The target is translation initiation factor IF-3 from the Parcubacteria group.

Target sequence: MHKRYRINEYIRITPIRVVDENGENLGVIETAEALKTARERGLDLIEISPTANPPVCKIMDFGKFKYEREKGDRERGRGKKKEPELKELRIGFTTGKGDLARTAEKAKEFLERGDKVRISMRLRGREKAHGSLAMEKFKEFLEYIPIVHRLESPPKRFPQGISTVIVKE

Starting nanobody sequence: EVQLVESGGGVVQPGRSLRLSCAASGFTLSLRNMHWVRQAPGKGLEWIGNIFKGRPPNYNPSLKSLVTISRDDSTNTLYLQMNSLRAEDTAIYYCARFSPLKRYFDYWGKGTLVTVSS

In silico complex, binder last:
């Protein structure tokens, strides 16, 4: 346990802002009242933001709080610095409107999570002879994505098709 | 060639309703982020709302109770239903297409004039 929290009777400042075990804001109340509420619920009163004005406290089982904080600190330490994943989405030269719409929506979902998305269009057989049209279709798909985004690199033509990487703005 | 053509404007009495249309050509309307915007005489542009694919439309909070945006994918047409019209709703009404890459409206119609007058 790398951080100590004041709990229950060790919280000497009054009044305090209280969030209950369900995440509801109980407002600014007297510490004694908050303690009574925590005890009636079989829970603890935990000072989570002592420097706030007034201090912020949470009603929760301390063992559960400590476990979630330790787990959350490991994940948030990596999560705040969580490296974006690179997701891949593919479209075809002849992909229908419904599939384009679903793929565009999936791109939005990945971008909202902070991931990078590689969009690629595979060209097969005679399609490779239609490079200009393919590039037009590819750029048009990028406009279907329902979130503001930017190209990390311009769309590039490869022997097998067209590709780019997009990120959330 | 991309085109947006608004229609359905005209002179209408206060308290009445009016439905505007925006016929789109050169692109699939249901795959794009489409907006309605208006400009009253001597005023700037006022955003009315937009519609995304199968999602509920979003509206300017000050107009939310007065307007409904819909579309008909089979005719590639966007609609604006306006209710309980007042003199302050007199404006040129535009449909516009938003580009998430360019971050602005890349195509606009020429507009349709709505005049609300006794």
């Amino acid at each position: 346990m790398h951080k100590r929290y004041r709990i229950n009777e060790y919280i000497r400042i009054t009044p305090i802002r209280v969030v209950d075990e369900n995440g509801e804001n109980l407002g600014v109340i007297e510490t004694a009242e908050a303690l009574k509420t925590a005890r009636e619920r079989g829970l603890d009163l935990i000072e989570i933001s002592p420097t706030a004005n007034p201090p912020v406290c949470k009603i929760m089982d301390f063992g559960k709080f400590k476990y979630e904080r330790e787990k959350g600190d490991r994940e948030r330490g990596r999560g705040k610095k969580k490296e974006p994943e690179l997701k891949e989405l593919r479209i075809g030269f002849t992909t229908g409107k419904g599939d384009l719409a679903r793929t565009a929506e999936k791109a939005k979902e990945f971008l909202e999570r902070g991931d990078k998305v590689r969009i690629s269009m595979r060209l097969r057989g005679r399609e490779k002879a239609h490079g200009s049209l393919a590039m037009e279709k590819f750029k048009e798909f990028l406009e279907y994505i329902p979130i503001v985004h930017r190209l990390e690199s311009p769309p590039k033509r490869f022997p097998q098709g067209i590709s780019t990487v997009i990120v959330k703005e | 060639e991309v085109q947006l053509v608004e229609s359905g404007g005209g002179v209408v009495q206060p308290g009445r309703s009016l439905r505007l249309s925006c016929a789109a050509s050169g692109f699939t309307l249901s795959l794009r982020n489409m907006h309605w915007v208006r400009q009253a005489p001597g005023k700037g542009l006022e955003w009315i709302g937009n519609i995304f694919k199968g999602r509920p439309p979003n509206y300017n909070p000050s107009l939310k109770s007065l307007v409904t945006i819909s579309r008909d994918d089979s005719t590639n047409t966007l609609y604006l239903q306006m209710n309980s019209l007042r003199a302050e709703d007199t404006a040129i009404y535009y449909c516009a297409r938003f580009s998430p890459l360019k971050r602005y409206f890349d195509y606009w119609g020429k507009g349709t004039l709505v005049t609300v007058s006794s």

All structures and changes in binding described here are computed predictions, not laboratory measurements.

Relative to the starting nanobody, which serves as the first reference, F98→Y + P100→V + L101→I + K102→S in CDR3 is predicted to bind worse. Originally, F98 rests on target V148, P100 on E143, and L101 on L142, E143, H149 and L151, while K102 has no stable partner. The variant cannot be placed reliably, so its contacts offer no explanation. The reference stands.

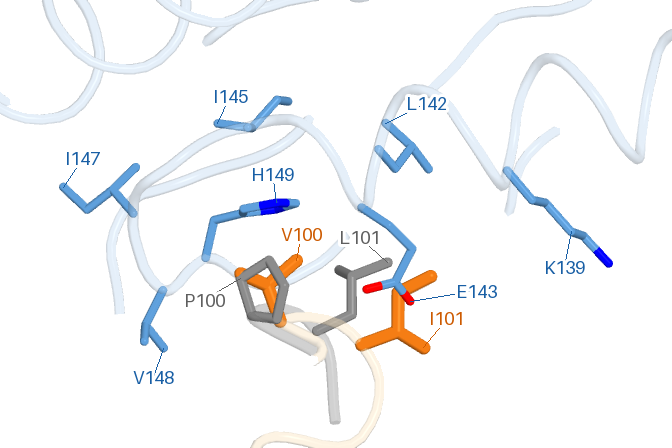
P100→V and L101→I overlaid on the earlier pose near target L142, E143 and H149, with old side chains gray, new ones orange and target residues blue. Dashes in these pictures mark polar contacts in a single prediction; the description keeps to bonds found in a majority of the models.

Per the model, N33→F + P100→V enhances recognition of the target. In CDR1, F33 packs against target P146, where asparagine had no steady contact. V100 makes a backbone hydrogen bond to target E143, plausibly through the amide hydrogen that proline lacks. Either could drive the gain. As the pose shifts, T28 hydrogen-bonds to target K97 and R103 to the H149 backbone, while F98 and L101 lose their packing on V148 and L151, respectively. This variant becomes the reference.

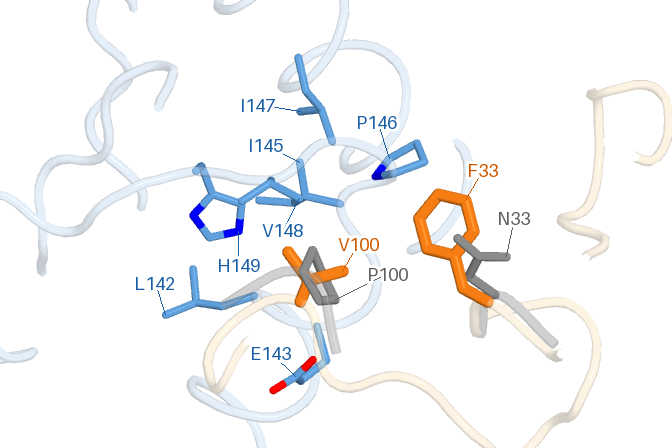
N33→F and P100→V near target E143, P146 and I147.

Compared with the new reference, F33→S + R55→D + V100→P + K102→S produces much looser predicted binding, with no dependable pose. Aspartate at CDR2 position 55 could in principle relieve the like-charge pairing with target K108. However, the variant also removes the ring on target P146 and the backbone amide near E143, which may outweigh any relief. K102 only grazed E143. Nothing is carried forward.

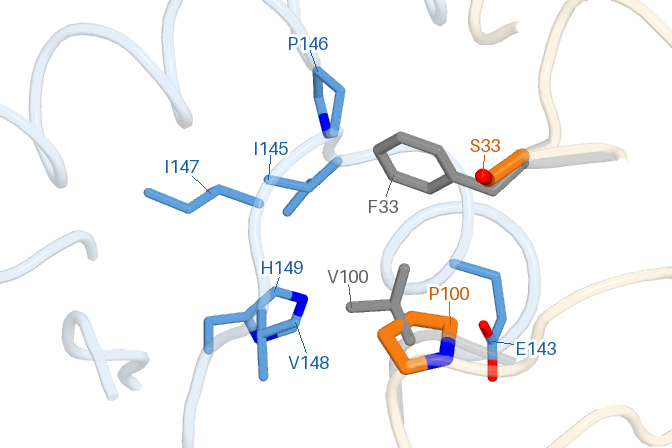
F33→S and V100→P overlaid on the earlier pose near target E143 and P146.

Predicted affinity for F33→S + R55→S + K102→G + Y104→P is severely compromised, and the reference is kept. No reliable complex emerges. Serine is probably too small to replace F33 against target P146, and although K102 and Y104 make little or no contact, glycine and proline could reshape CDR3. Any effect of removing the charge near target K108 is obscured.

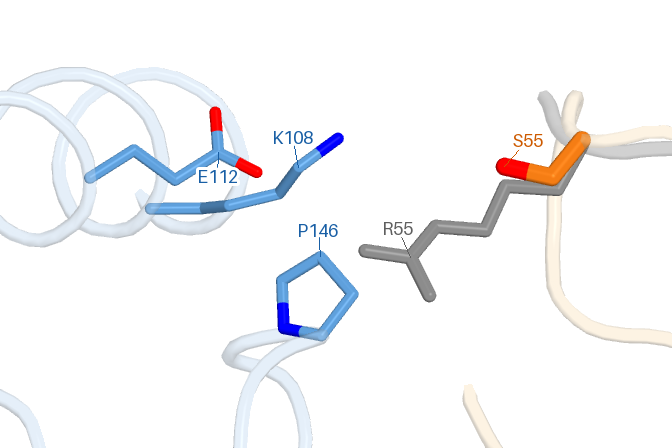
R55→S overlaid on the earlier pose near target K108, E112 and P146.

Introduced into the reference, R32→L + F52→N produces a large loss in predicted binding and is discarded. In CDR1, R32 forms a salt bridge with target E143 and lies against Y144, while F52 of CDR2 covers P146. The variant's placement is uncertain, but leucine cannot pair with an acid, and asparagine offers the proline ring little nonpolar surface.

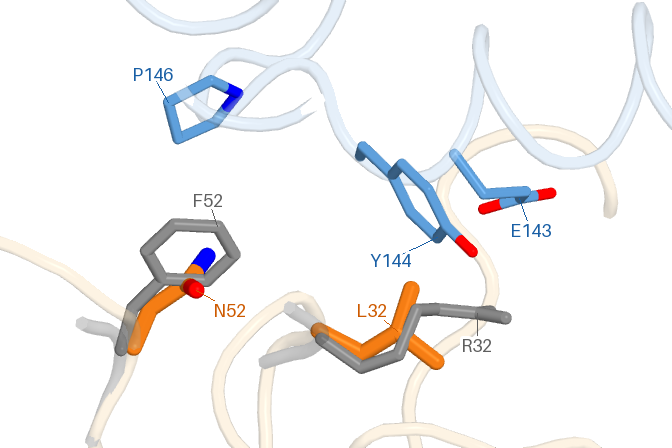
R32→L and F52→N overlaid on the earlier pose near target E143, Y144 and P146.

Relative to the reference, F33→S + V100→P is expected to bind worse and is dropped. No convincing pose is found, possibly because the packing on target P146 and the hydrogen bond to E143 are forfeited. The decline is smaller than when R55→D + K102→S accompanied this pair, suggesting that those two together added a cost.

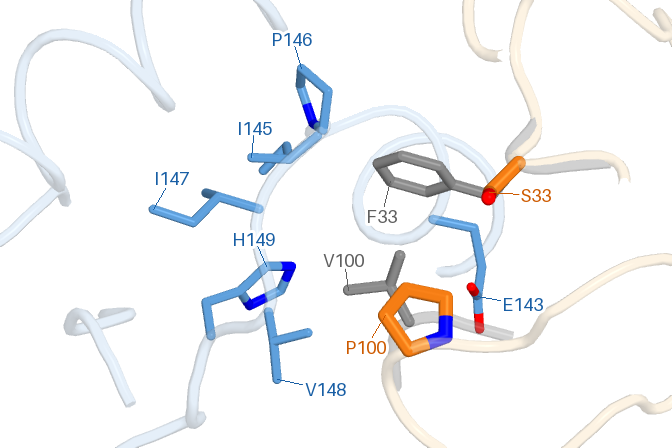
F33→S and V100→P superimposed on the earlier pose beside target E143, P146 and I147.

Per the model, T28→I greatly enhances recognition of the target. This CDR1 residue gives up a hydrogen bond to target K97 but still packs there, and now engages Y144 through both packing and a backbone hydrogen bond. Isoleucine probably suits the nonpolar surface of the lysine stem and tyrosine ring. The binder also repositions, so that R32 gains a salt bridge to target E140, V100 meets I147, and D106 approaches the like-charged E143. Contacts of L31 with target K97, L101 with L142 and R103 with the H149 backbone lapse. The substitution joins the reference.

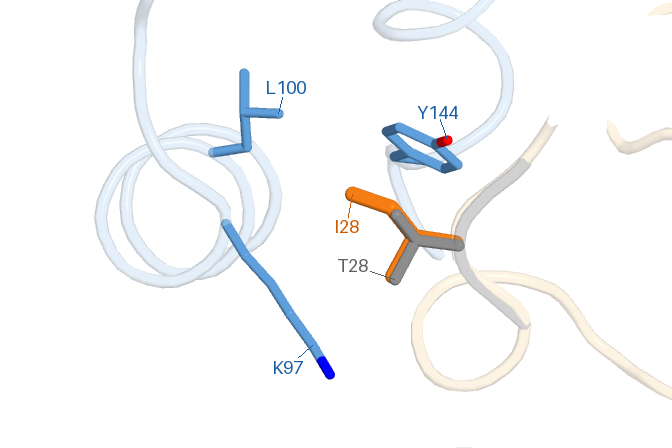
T28→I near target K97, L100 and Y144, with the old binder overlaid on the new pose.

K53→R in the binder, compared with this reference, produces roughly equivalent predicted binding. The CDR2 lysine only brushes target A101, whereas arginine forms a salt bridge with E105. Binder W47 and N58 also pick up contacts with target N53. These additions bring no evident benefit, perhaps because pairing charges carries a desolvation cost. The reference retains lysine.

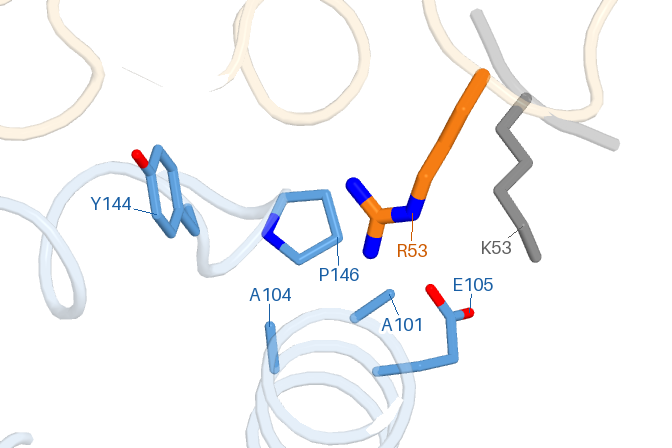
K53→R near target A101, E105 and Y144.

Modelled affinity for F33→N + R55→T + V100→F + L101→I is heavily compromised, leaving the reference unchanged. N33 loses target P146, and T55 has no steady partner. In a shifted pose, F100 spreads over target P146, I147 and V148 but lacks the hydrogen bond to E143. New contacts from I101 to target L142, F27 to E140 and K53 to E105 apparently fail to compensate.

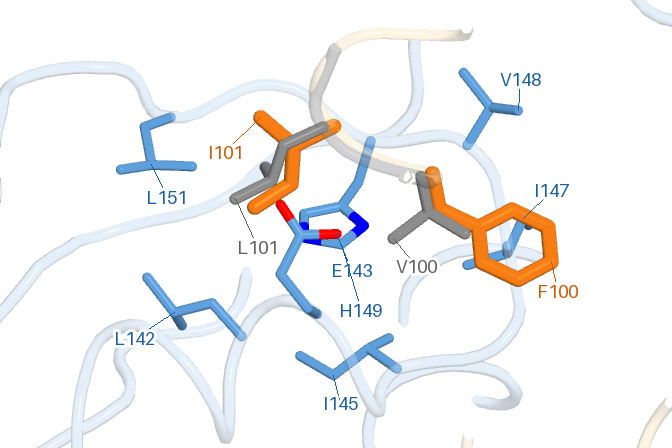
V100→F and L101→I near target L142, E143, I147 and V148.

Introduced into the reference, V100→F + R103→G causes a steep loss in computed binding and is not retained. In CDR3, R103 lies along target V148 and forms a salt bridge with E169, neither of which glycine can reproduce. Phenylalanine may also crowd the space by target E143 and I147, but the variant's pose is too uncertain to tell.

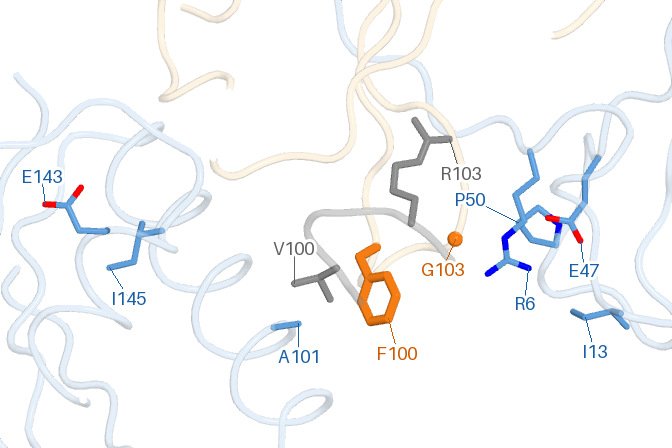
V100→F and R103→G, with target R6, I13, E47 and E143 among the residues drawn.

Relative to the reference, R32→H + R103→Y is predicted to bind far worse and is set aside. The replaced arginines supply salt bridges to target E140 and E143 from position 32, and to E169 from position 103. Histidine is short and mostly neutral, and tyrosine is uncharged, so lost charge pairing may explain why no clear binding mode remains.

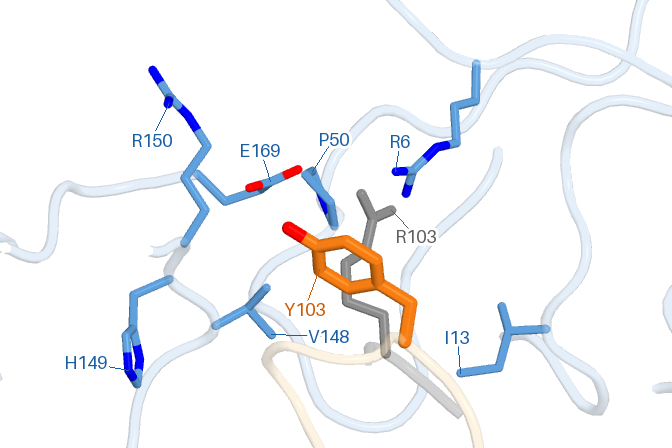
R103→Y overlaid on the earlier pose near target V148, H149 and E169.

Per the model, H35→L + R55→M + V100→Y + R103→M strongly impairs recognition, and the reference stays. Although the pose moves, Y100 keeps the backbone hydrogen bond to target E143 and contacts P146 and I147. Neither L35 nor M55 steadily engages the target. M103 merely skims target V148 and cannot pair with E169, a plausible cause that this trial does not isolate.

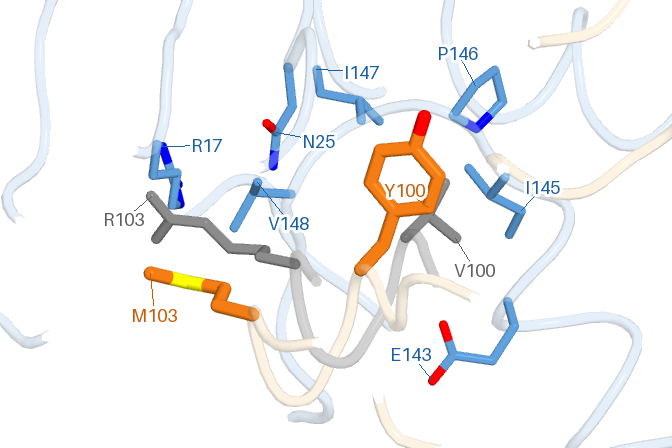
V100→Y and R103→M with target E143, P146, I147 and V148.

Compared with the reference, I28→T + V100→L gives much looser modelled binding and is rejected. The variant has no well-defined pose. Restoring threonine presumably surrenders the contacts that I28 makes with target Y144. Because that reversal could alone account for a large loss, the fit of leucine against target E143 and I147 remains unresolved.

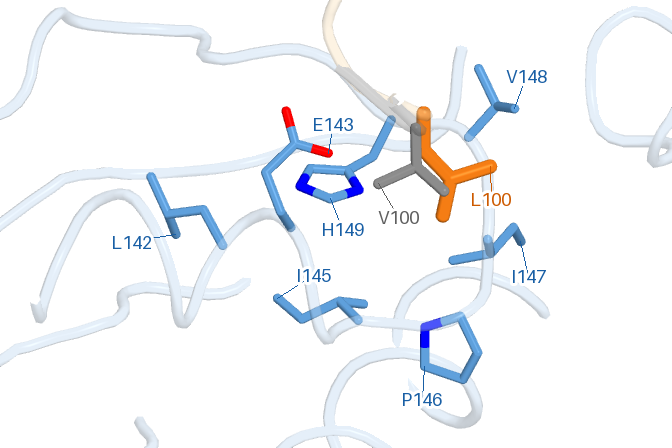
V100→L overlaid on the earlier pose near target E143, P146 and I147.

Expected affinity for R32→N + Y104→N is sharply reduced, so the reference holds. The new contacts cannot be assigned with confidence. Since Y104 has no steady partner, the likelier cause is position 32, where asparagine lacks the charge to pair with target E140 and E143 and offers less surface to Y144.

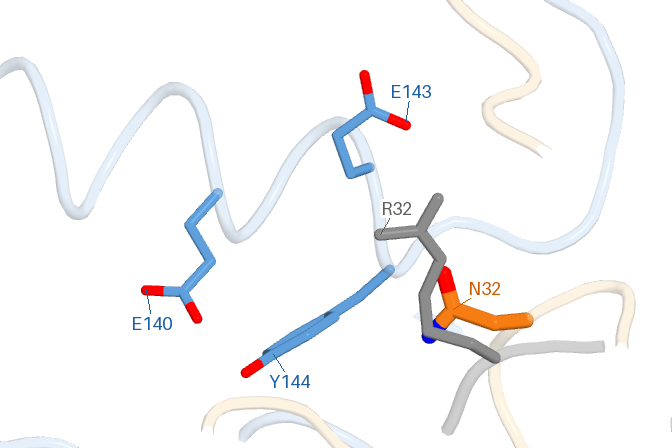
R32→N with target E140, E143 and Y144.

Introduced into the reference, K53→R + F98→Y + L101→I + Y104→R produces a gain in predicted binding. I101 keeps the contacts with target E143, H149 and L151 and adds L142, while binder F27 settles against E140. Like their predecessors, R53 only grazes target A101, Y98 only grazes E143 and V148, and R104 makes no steady contact. A closer nonpolar fit at position 101 is plausible, but isoleucine also appeared in poorer variants, so the credit belongs to the set. All four substitutions enter the reference.

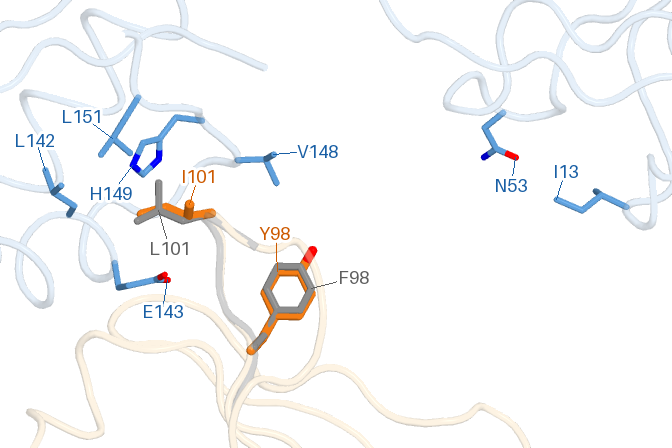
L101→I and F98→Y near target L142, E143, V148 and L151.

Relative to the updated reference, L31→Y + R32→Y is computed to bind far worse and is not adopted. L31 sits against target A101 and Y144, where a tyrosine may be too bulky, and Y32 cannot replace the salt bridges to E140 and E143. Without a trustworthy pose, both explanations remain inferences.

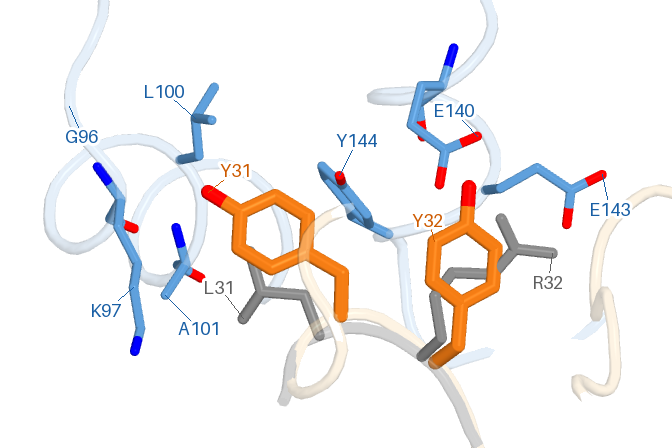
L31→Y and R32→Y overlaid on the earlier pose near target A101, E140, E143 and Y144.

Per the model, F33→N + R53→Q impairs recognition of the target. Q53 hydrogen-bonds to the backbone of target Y144, and L31, R32 and F52 gain packing on K97, E140 and Y144, respectively. However, N33 leaves target P146, I28 loses its hold on Y144, and F27 parts from E140. These losses appear to matter more, and the reference is unchanged.

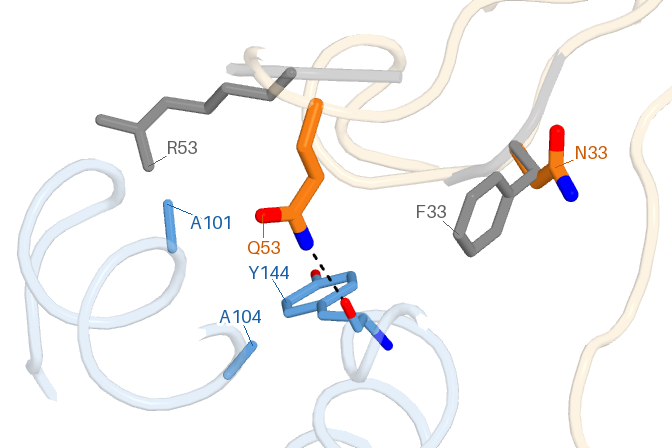
R53→Q and F33→N with target A101, A104 and Y144, the old binder overlaid on the new pose.

S99→R in the binder, compared with the reference, produces much looser predicted binding. The CDR3 serine hydrogen-bonds to target E143, whereas arginine packs against it and forms a salt bridge. Binder D106 is no longer close to that acid, and F27 loses target E140. These mostly favorable-looking changes do not explain so large a loss, although the long side chain may strain the fit around E143. Serine is retained.

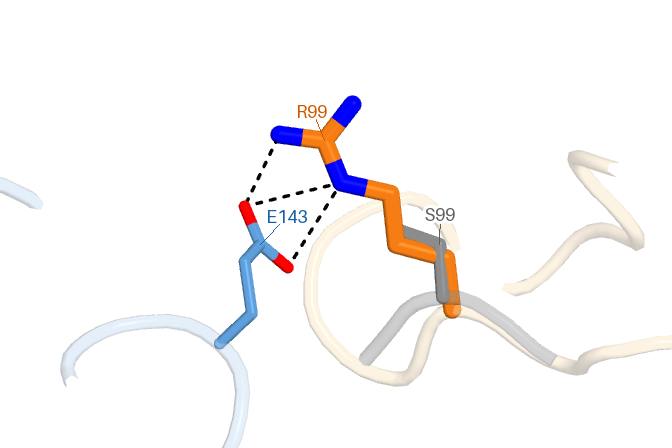
S99→R beside target E143, with the old binder overlaid on the new pose.

The best design overall carries T28→I + N33→F + K53→R + F98→Y + P100→V + L101→I + Y104→R. It has a confidently modelled interface and is predicted to bind far better than the starting nanobody.

Final sequence: EVQLVESGGGVVQPGRSLRLSCAASGFILSLRFMHWVRQAPGKGLEWIGNIFRGRPPNYNPSLKSLVTISRDDSTNTLYLQMNSLRAEDTAIYYCARYSVIKRRFDYWGKGTLVTVSS

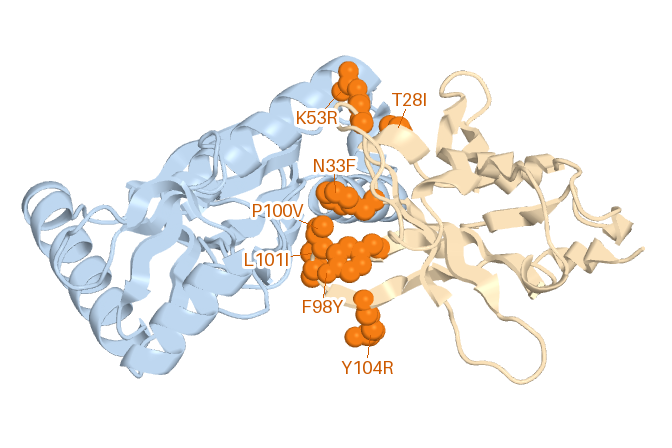
The final complex, with the target pale blue, the binder pale orange and side chains that differ from the start as orange spheres.

The predictions favor a binder that combines nonpolar packing with polar partners for target E140, E143 and E169. In CDR1, the clearest preference is for isoleucine at 28, against target K97 and Y144. Combined substitutions also support leucine at 31 on target A101 and Y144, arginine at 32 bridging E140 and E143, and phenylalanines at 33 and CDR2 position 52 on P146. In CDR3, they favor a small hydrogen-bonding serine at 99 and a compact valine at 100, whose backbone also engages target E143. A branched aliphatic residue at 101 covers target L142, H149 and L151, and arginine at 103 spans V148 and E169.

The predictions argue against removing the arginines at 32 and 103, placing small polar residues at 28 or 33, or putting arginine at 99. Proline and larger side chains at 100 also fare poorly, though only tested in combinations. No variant replacing binder R55 near target K108 improves, and new salt bridges from positions 53 and 99 bring no predicted gain, so extra charge pairs should not come at the expense of the existing fit.